# Interface replacements in a nanobody against a glucose PTS EIIB domain

The target is the PTS EIIB type-1 domain of the PTS system glucose-specific EIIBCA component from Corynebacterium glutamicum.

Target sequence: MASKLTTTSQHILENLGGPDNITSMTHCATRLRFQVKDQSIVDQQEIDSDPSVLGVVPQGSTGMQVVMGGSVANYYQEILKLDGMKHFA

Starting nanobody: EVQVVESGGGLVQPGGSLRLSCAASGFTDPFKTSYVGWYRQAPGNQHERVAIIKKSGRTHYPDSVKGRFTISRDNAKNTGYLQMNSLKSEDTAVYYCATSDTVDPDDDTIYWGQGTQVTVSS

Predicted starting complex, target first:
């Protein structure tokens, strides 16, 4: 059975529209910070449904923040391991 | 200045109930625009989230408290609540409320209260 870390990371990426929709990814102390090509395909409600996600906040026309709290760095590193995301490292 | 203040802790017997409150200030409408999380920490343990209510209204509870604890909020009062029923000795801990100002893209702080002690003892 996959860990919650891996499962949540996959779920976030899928519902951001997959790796092809991501133009940048960073994080701060509590939030994953994405820029995306097409904000309209992001399924914010599905991302919000994950127990580990504290909030989903669009920013401007292309930004998408996913609030994870104090464990955000673990999710950032896990997402970097997923197919299509390794070049953001 | 952002402040988060818990209240309502105390000493109760097993099977009893307590209602904790979490008041936030210094945000514009914080519980309308963000989440409220309740956490607890007993001596020698890592903290555990026991409830969250999100901006969407979704709630989550770990199995250890599901069915016994209920989180709610009153957005007009900027106050979150944790109703704790059927309390057990294992629920003894300091309980903390936490939130963030998710509307402010530059505010990257989790705001924690000072904690309120809950002691369940016969």
């Amino acid at each position: 059975m996959a860990s919650k870390l891996t499962t949540t990371s996959q779920h976030i990426l899928e519902n951001l529209g997959g790796p092809d929709n991501i133009t940048s990814m960073t994080h701060c102390a509590t939030r994953l910070r994405f820029q995306v090509k097409d904000q309209s395909i992001v399924d914010q409600q599905e991302i919000d449904s994950d127990p580990s996600v504290l909030g989903v906040v669009p920013q401007g026309s292309t930004g998408m923040q996913v609030v994870m709290g104090g464990s955000v760095a673990n999710y950032y590193q896990e997402i970097l391991k997923l197919d299509g995301m390794k070049h953001f490292a | 200045e952002v402040q988060v203040v818990e209240s309502g802790g105390g000493l109760v017997q097993p099977g009893g109930s307590l209602r904790l409150s979490c008041a936030a200030s210094g945000f514009t409408d914080p519980f309308k625009t963000s989440y409220v999380g309740w956490y607890r920490q007993a001596p020698g343990n890592q903290h555990e989230r026991v409830a969250i209510i999100k901006k969407s209204g979704r709630t989550h509870y770990p199995d250890s408290v599901k069915g016994r604890f209920t989180i709610s909020r009153d957005n007009a009062k900027n106050t979150g609540y944790l109703q704790m029923n059927s309390l057990k000795s294992e629920d003894t801990a300091v309980y903390y409320c936490a939130t963030s100002d998710t509307v402010d893209p530059d505010d990257d702080t989790i705001y924690w209260g000072q904690g309120t002690q809950v002691t369940v003892s016969s």

Every structure and binding outcome here is computed rather than measured.

## P105W and D108Y

For P105W with D108Y, computed binding is far weaker than for the starting design, our first reference. Binder D108 hydrogen-bonds to the backbone of target A29 and T30 and to the T30 side chain. Tyrosine gives up those bonds, and the binder's CDR3 backbone loses bonds to target R31. Both aromatics find new packing, apparently too little to compensate.

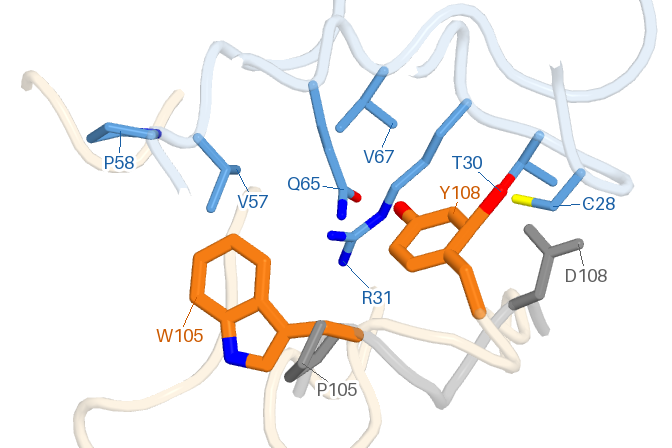
P105W and D108Y near target T30, R31 and V57, with old side chains gray, new ones orange and target residues blue. Throughout, dashed lines are the polar contacts of just the one model drawn; the text counts only contacts that most of the models share.

## R58H and H60I

R58H with H60I seems highly unfavorable to predicted binding. In the reference, binder R58 forms a salt bridge with target D48, and binder H60 rests against target P51. The variant cannot be placed reliably, so its contacts offer no explanation.

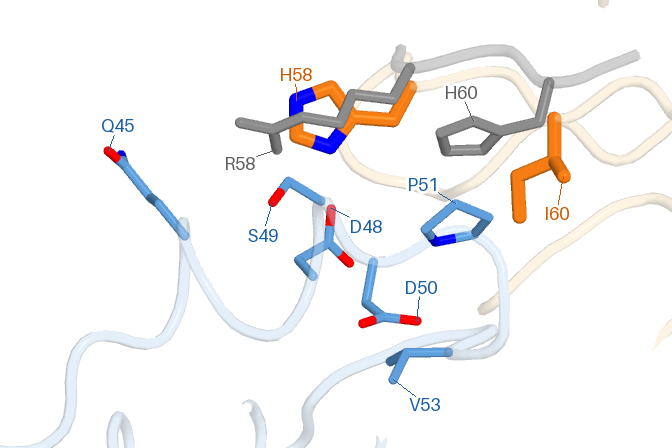
R58H and H60I beside target D48, S49 and P51.

## P105E and D108M

Carrying P105E and D108M, the nanobody is predicted to bind far worse than the reference. No dependable pose emerges, though methionine could hardly reproduce the aspartate's hydrogen bonds to target A29 and T30.

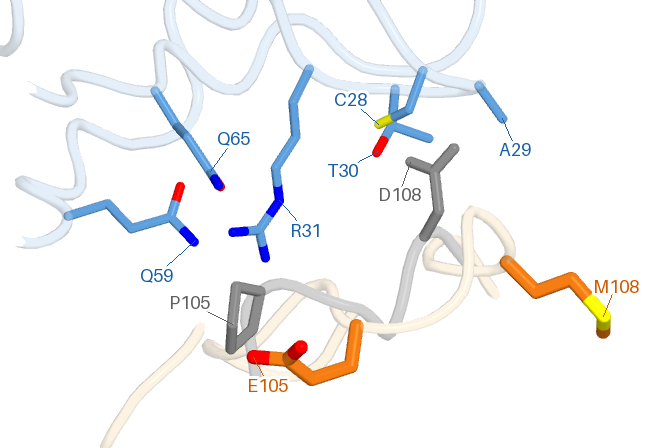
D108M and P105E with target A29, T30, R31 and Q65.

## S56D and D104E

S56D with D104E amounts to little predicted change from the reference. Binder S56 hydrogen-bonds to target D48, whereas aspartate puts a like charge beside it. The salt bridge to D48 passes from binder R58 to K54, perhaps offsetting the repulsion. Binder E104 keeps the backbone bond to target R31. Neither replacement is kept.

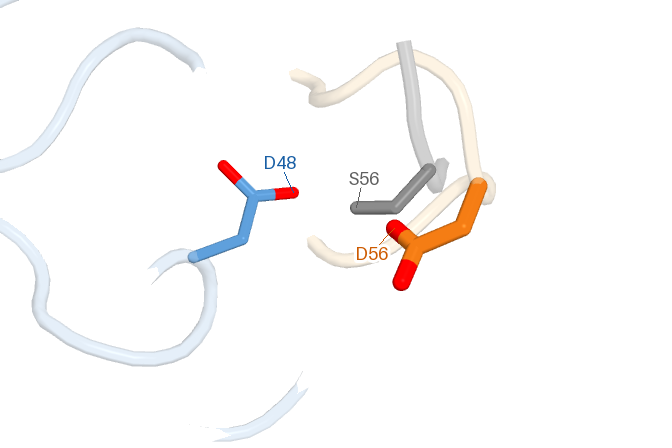
S56D next to target D48.

## K54R and D108Q

Computed binding for K54R with D108Q is far weaker, and the pose is uncertain. In the reference, binder K54 hydrogen-bonds to the backbone of target D48, D50 and V53. Arginine may fit that arrangement poorly despite its charge, but glutamine also removes the charge at binder position 108, so either could be responsible.

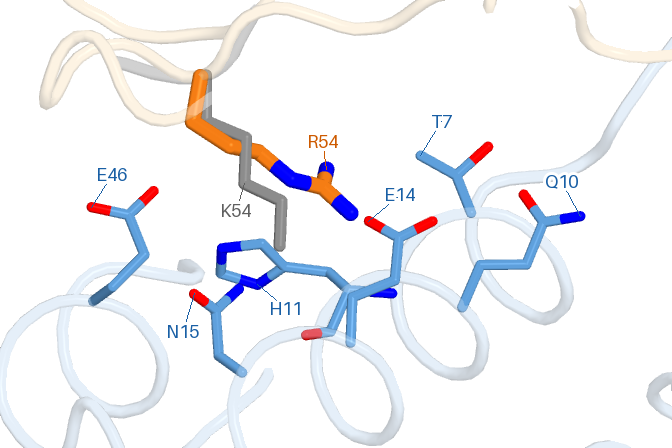
K54R, with the old binder laid onto the new pose, near target Q10, H11 and E14.

## K54H and R58K

Placed in the reference, K54H and R58K look very damaging to modelled binding. Histidine probably cannot reach the target backbone carbonyls as lysine does, although there is no trustworthy pose to confirm this.

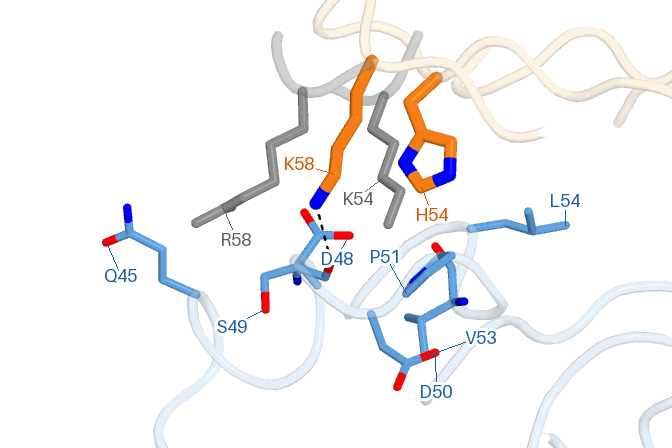
K54H and R58K with target D48, S49, D50 and V53.

## T33S and Y35W

With T33S and Y35W, the nanobody is expected to bind better, and this becomes the reference. Binder position 33 makes no persistent contact before or after. At binder position 35, both rings lie against target L54, and the larger indole plausibly covers the leucine better. Binder P105 also gains a backbone bond to target Q65. Neither replacement is tested alone.

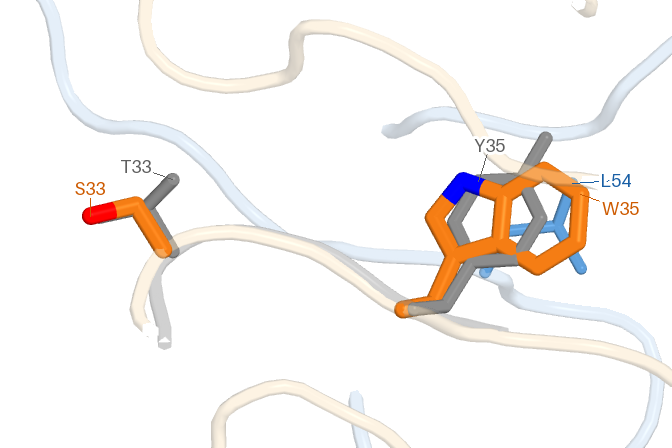
Y35W and T33S with target L54.

## R58M and D106Q

R58M with D106Q leaves predicted binding about level with the reference, which stays. Methionine keeps the packing against target S49 but loses the salt bridge to target D48. That bridge therefore looks dispensable, though a new backbone bond from binder D108 to target T30 may compensate. Binder position 106 only grazes the target either way.

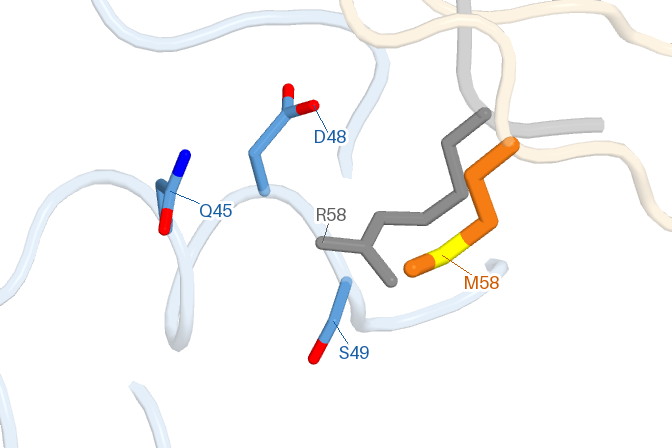
R58M beside target Q45, D48 and S49.

## R58K and T102W

The computation gives weaker binding for R58K with T102W. Tryptophan spreads over target L54, G55, V57 and V67, but the backbone bonds from binder positions 101, 102 and 104 to target R31 disappear. Lysine trades the salt bridge with target D48 for a bond to the target Q45 backbone. Added hydrophobic contact seems a poor exchange for engaging R31.

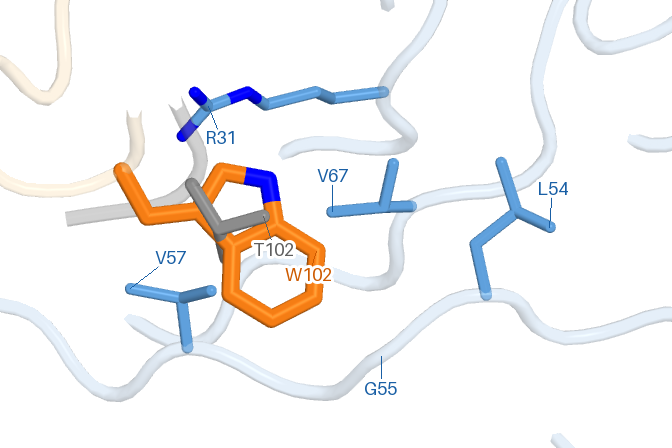
T102W among target R31, L54, V57 and V67.

## D101E and D108Y

D101E with D108Y appears strongly unfavorable in the prediction. Binder D101 ordinarily holds target R31 through its backbone, while binder D108 uses its side chain on target A29 and T30. Without a reliable pose the cause is open, but losing D108 again accompanies a large drop.

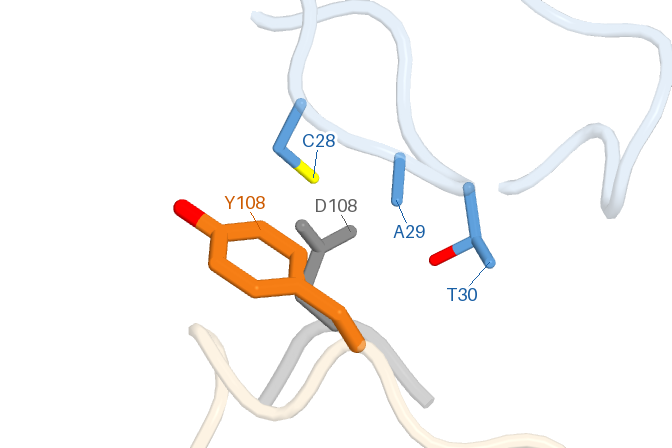
D108Y beside target C28, A29 and T30.

## W35F and H60Y

Carrying W35F and H60Y, the nanobody is modelled to bind worse than the reference. Phenylalanine still meets target L54, and tyrosine preserves histidine's contacts with target S49 and P51. The cost may lie in the smaller ring at binder position 35, or nearby, where binder I52 leaves target L54 and binder S56 releases target D48.

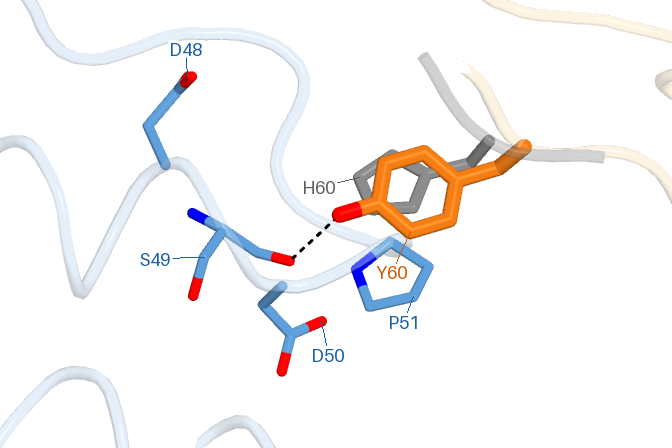
H60Y with target S49, D50 and P51.

## R58S and D108I

R58S with D108I is a large predicted regression, with no convincing placement on the target. Isoleucine has no side-chain hydrogen bonds to offer target A29 and T30, and serine probably falls short of the arginine's partners, target D48 and S49.

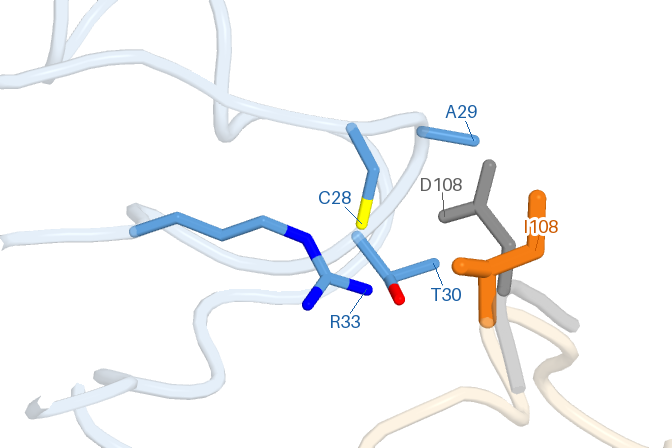
D108I near target C28, A29, T30 and R33.

## T102P and T109I

Computed binding weakens with T102P and T109I. Neither new residue holds a lasting contact, whereas binder T102 bonds to target R31 through its backbone and binder T109 brushes target T30. Neighboring backbone bonds to target R31 and R33 also go, suggesting that proline reshapes CDR3.

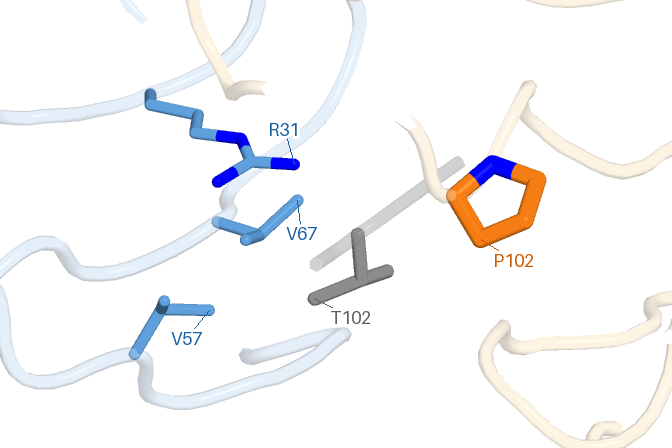
T102P with target R31, V57 and V67.

## K55I and T102D

K55I with T102D seems favorable to predicted binding, and both enter the reference. Aspartate forms a salt bridge with target R31, taking over from the backbone bonds of binder positions 101, 102 and 104. Where binder K55 has no stable contact, I55 lies against target G55 and bonds backbone to backbone with target L54. Either the charge pairing or the strand contact could supply the gain.

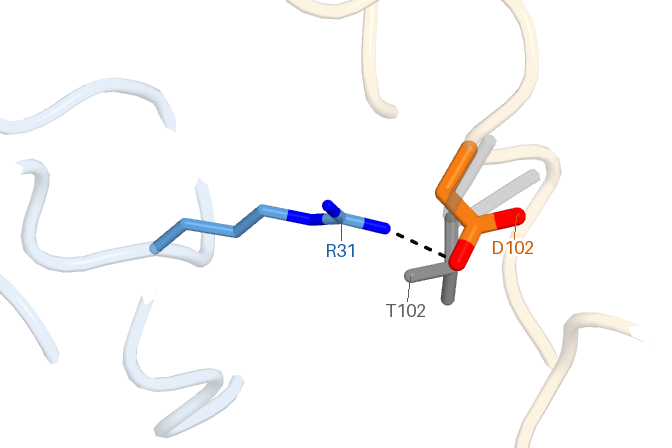
T102D and target R31, with the old binder laid onto the new pose.

## H60I and D106W

With H60I and D106W, the nanobody is expected to bind worse than the reference. Isoleucine still contacts target P51, but tryptophan loses the aspartate's glancing contact with target R33. The damage may be indirect: binder D102 loses its salt bridge to target R31, and binder R49 approaches the similarly charged target K4.

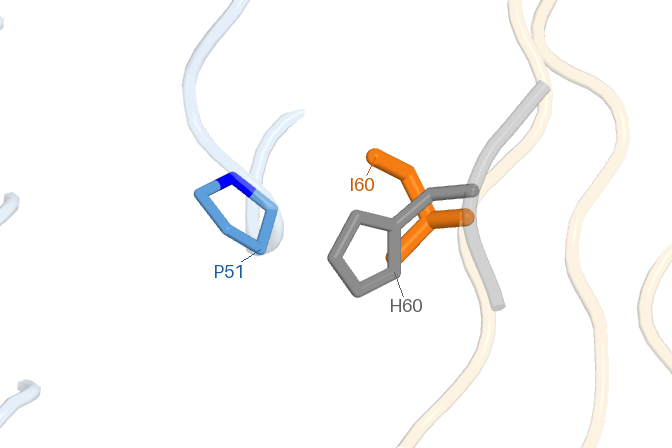
H60I against target P51.

## D29S and S100E

D29S with S100E is a slight predicted improvement and becomes the reference. Binder position 29 has no regular partner before or after, and neither does binder S100. The longer glutamate reaches target T30, packing and hydrogen-bonding there, and forms a salt bridge with target R31. That makes it the likelier contributor.

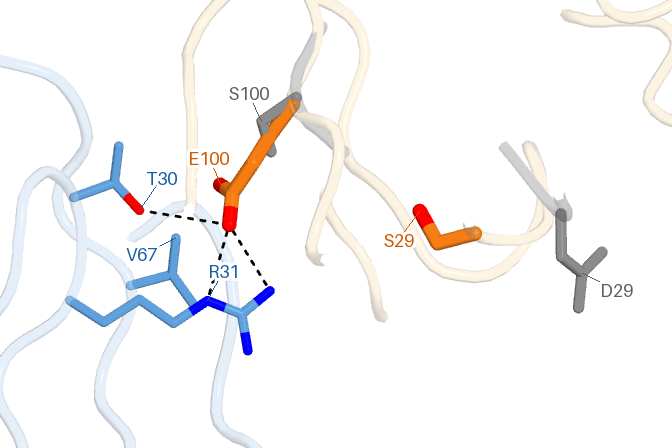
S100E and D29S with target T30, R31 and V67.

## K54S and R58L

For K54S with R58L, computed binding is far weaker. Serine still touches target L54 but loses lysine's bonds to the backbone of target D48, D50 and V53. Leucine rests on target D48 without arginine's polar contacts. Since the R58M variant tolerates losing arginine, binder K54 is the stronger suspect.

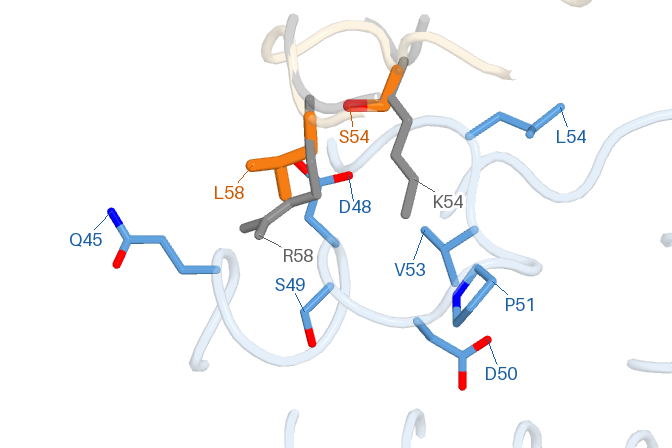
K54S and R58L among target D48, D50, V53 and L54.

## R58Y and H60Q

R58Y with H60Q appears unfavorable to modelled binding. Tyrosine only skims target D48 and S49, giving up the salt bridge and the bond to target Q45. Glutamine exchanges packing on target P51 for a bond to the target S49 backbone. Together they probably loosen the hold of CDR2 on this helix and loop.

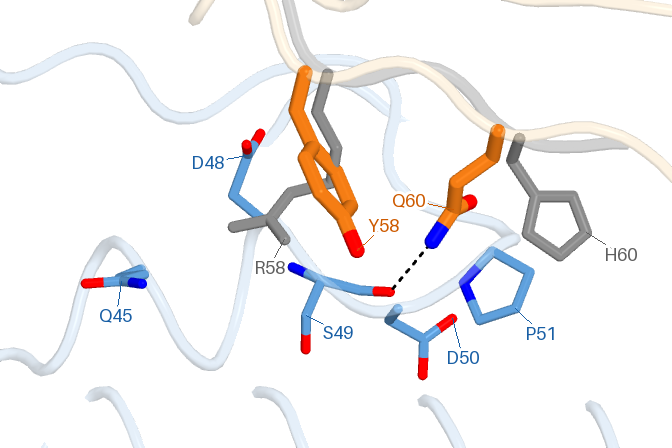
R58Y and H60Q beside target Q45, D48, S49 and P51.

## The design with D29S, T33S, Y35W, K55I, S100E and T102D

The best design overall carries these replacements and is predicted to bind far better than the start, with a confidently modelled interface.

Final sequence: EVQVVESGGGLVQPGGSLRLSCAASGFTSPFKSSWVGWYRQAPGNQHERVAIIKISGRTHYPDSVKGRFTISRDNAKNTGYLQMNSLKSEDTAVYYCATEDDVDPDDDTIYWGQGTQVTVSS

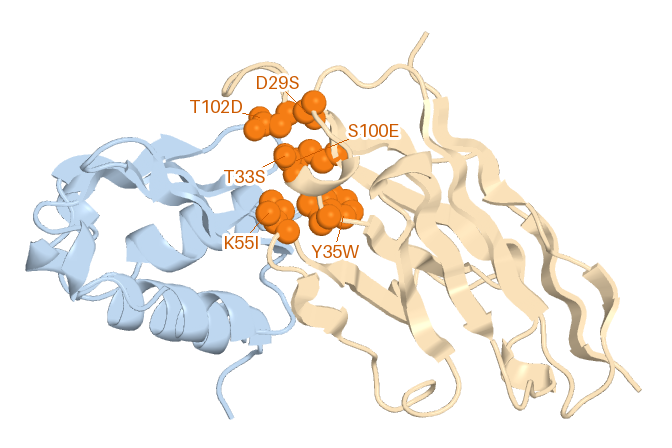
The final complex, with the target pale blue, the binder pale orange and side chains that differ from the start as orange spheres.

## What this target wants from a binder

The predictions favor acidic CDR3 side chains facing target A29, T30 and R31. Binder D108 hydrogen-bonds to the loop, while binder E100 and D102 pair with the arginine. In CDR2 they favor lysine at position 54, whose ammonium group suits the backbone carbonyls of target D48, D50 and V53. Every variant replacing binder K54 or D108 is predicted to bind far worse, although each carries a second replacement.

Around target L54 and G55, the preference is for hydrophobic cover, supplied by binder W35, I52 and I55. Histidine is favored at binder position 60, against target P51. Binder R58 pairs with target D48, but methionine seems tolerable there.

The predictions argue against trading polar anchors for bulkier packing, and against tryptophan or proline at binder position 102, where both accompany a poorer hold on target R31. Gains come instead in variants that keep the anchors and enlarge an existing ring, recruit an idle position or bring a carboxylate to that arginine.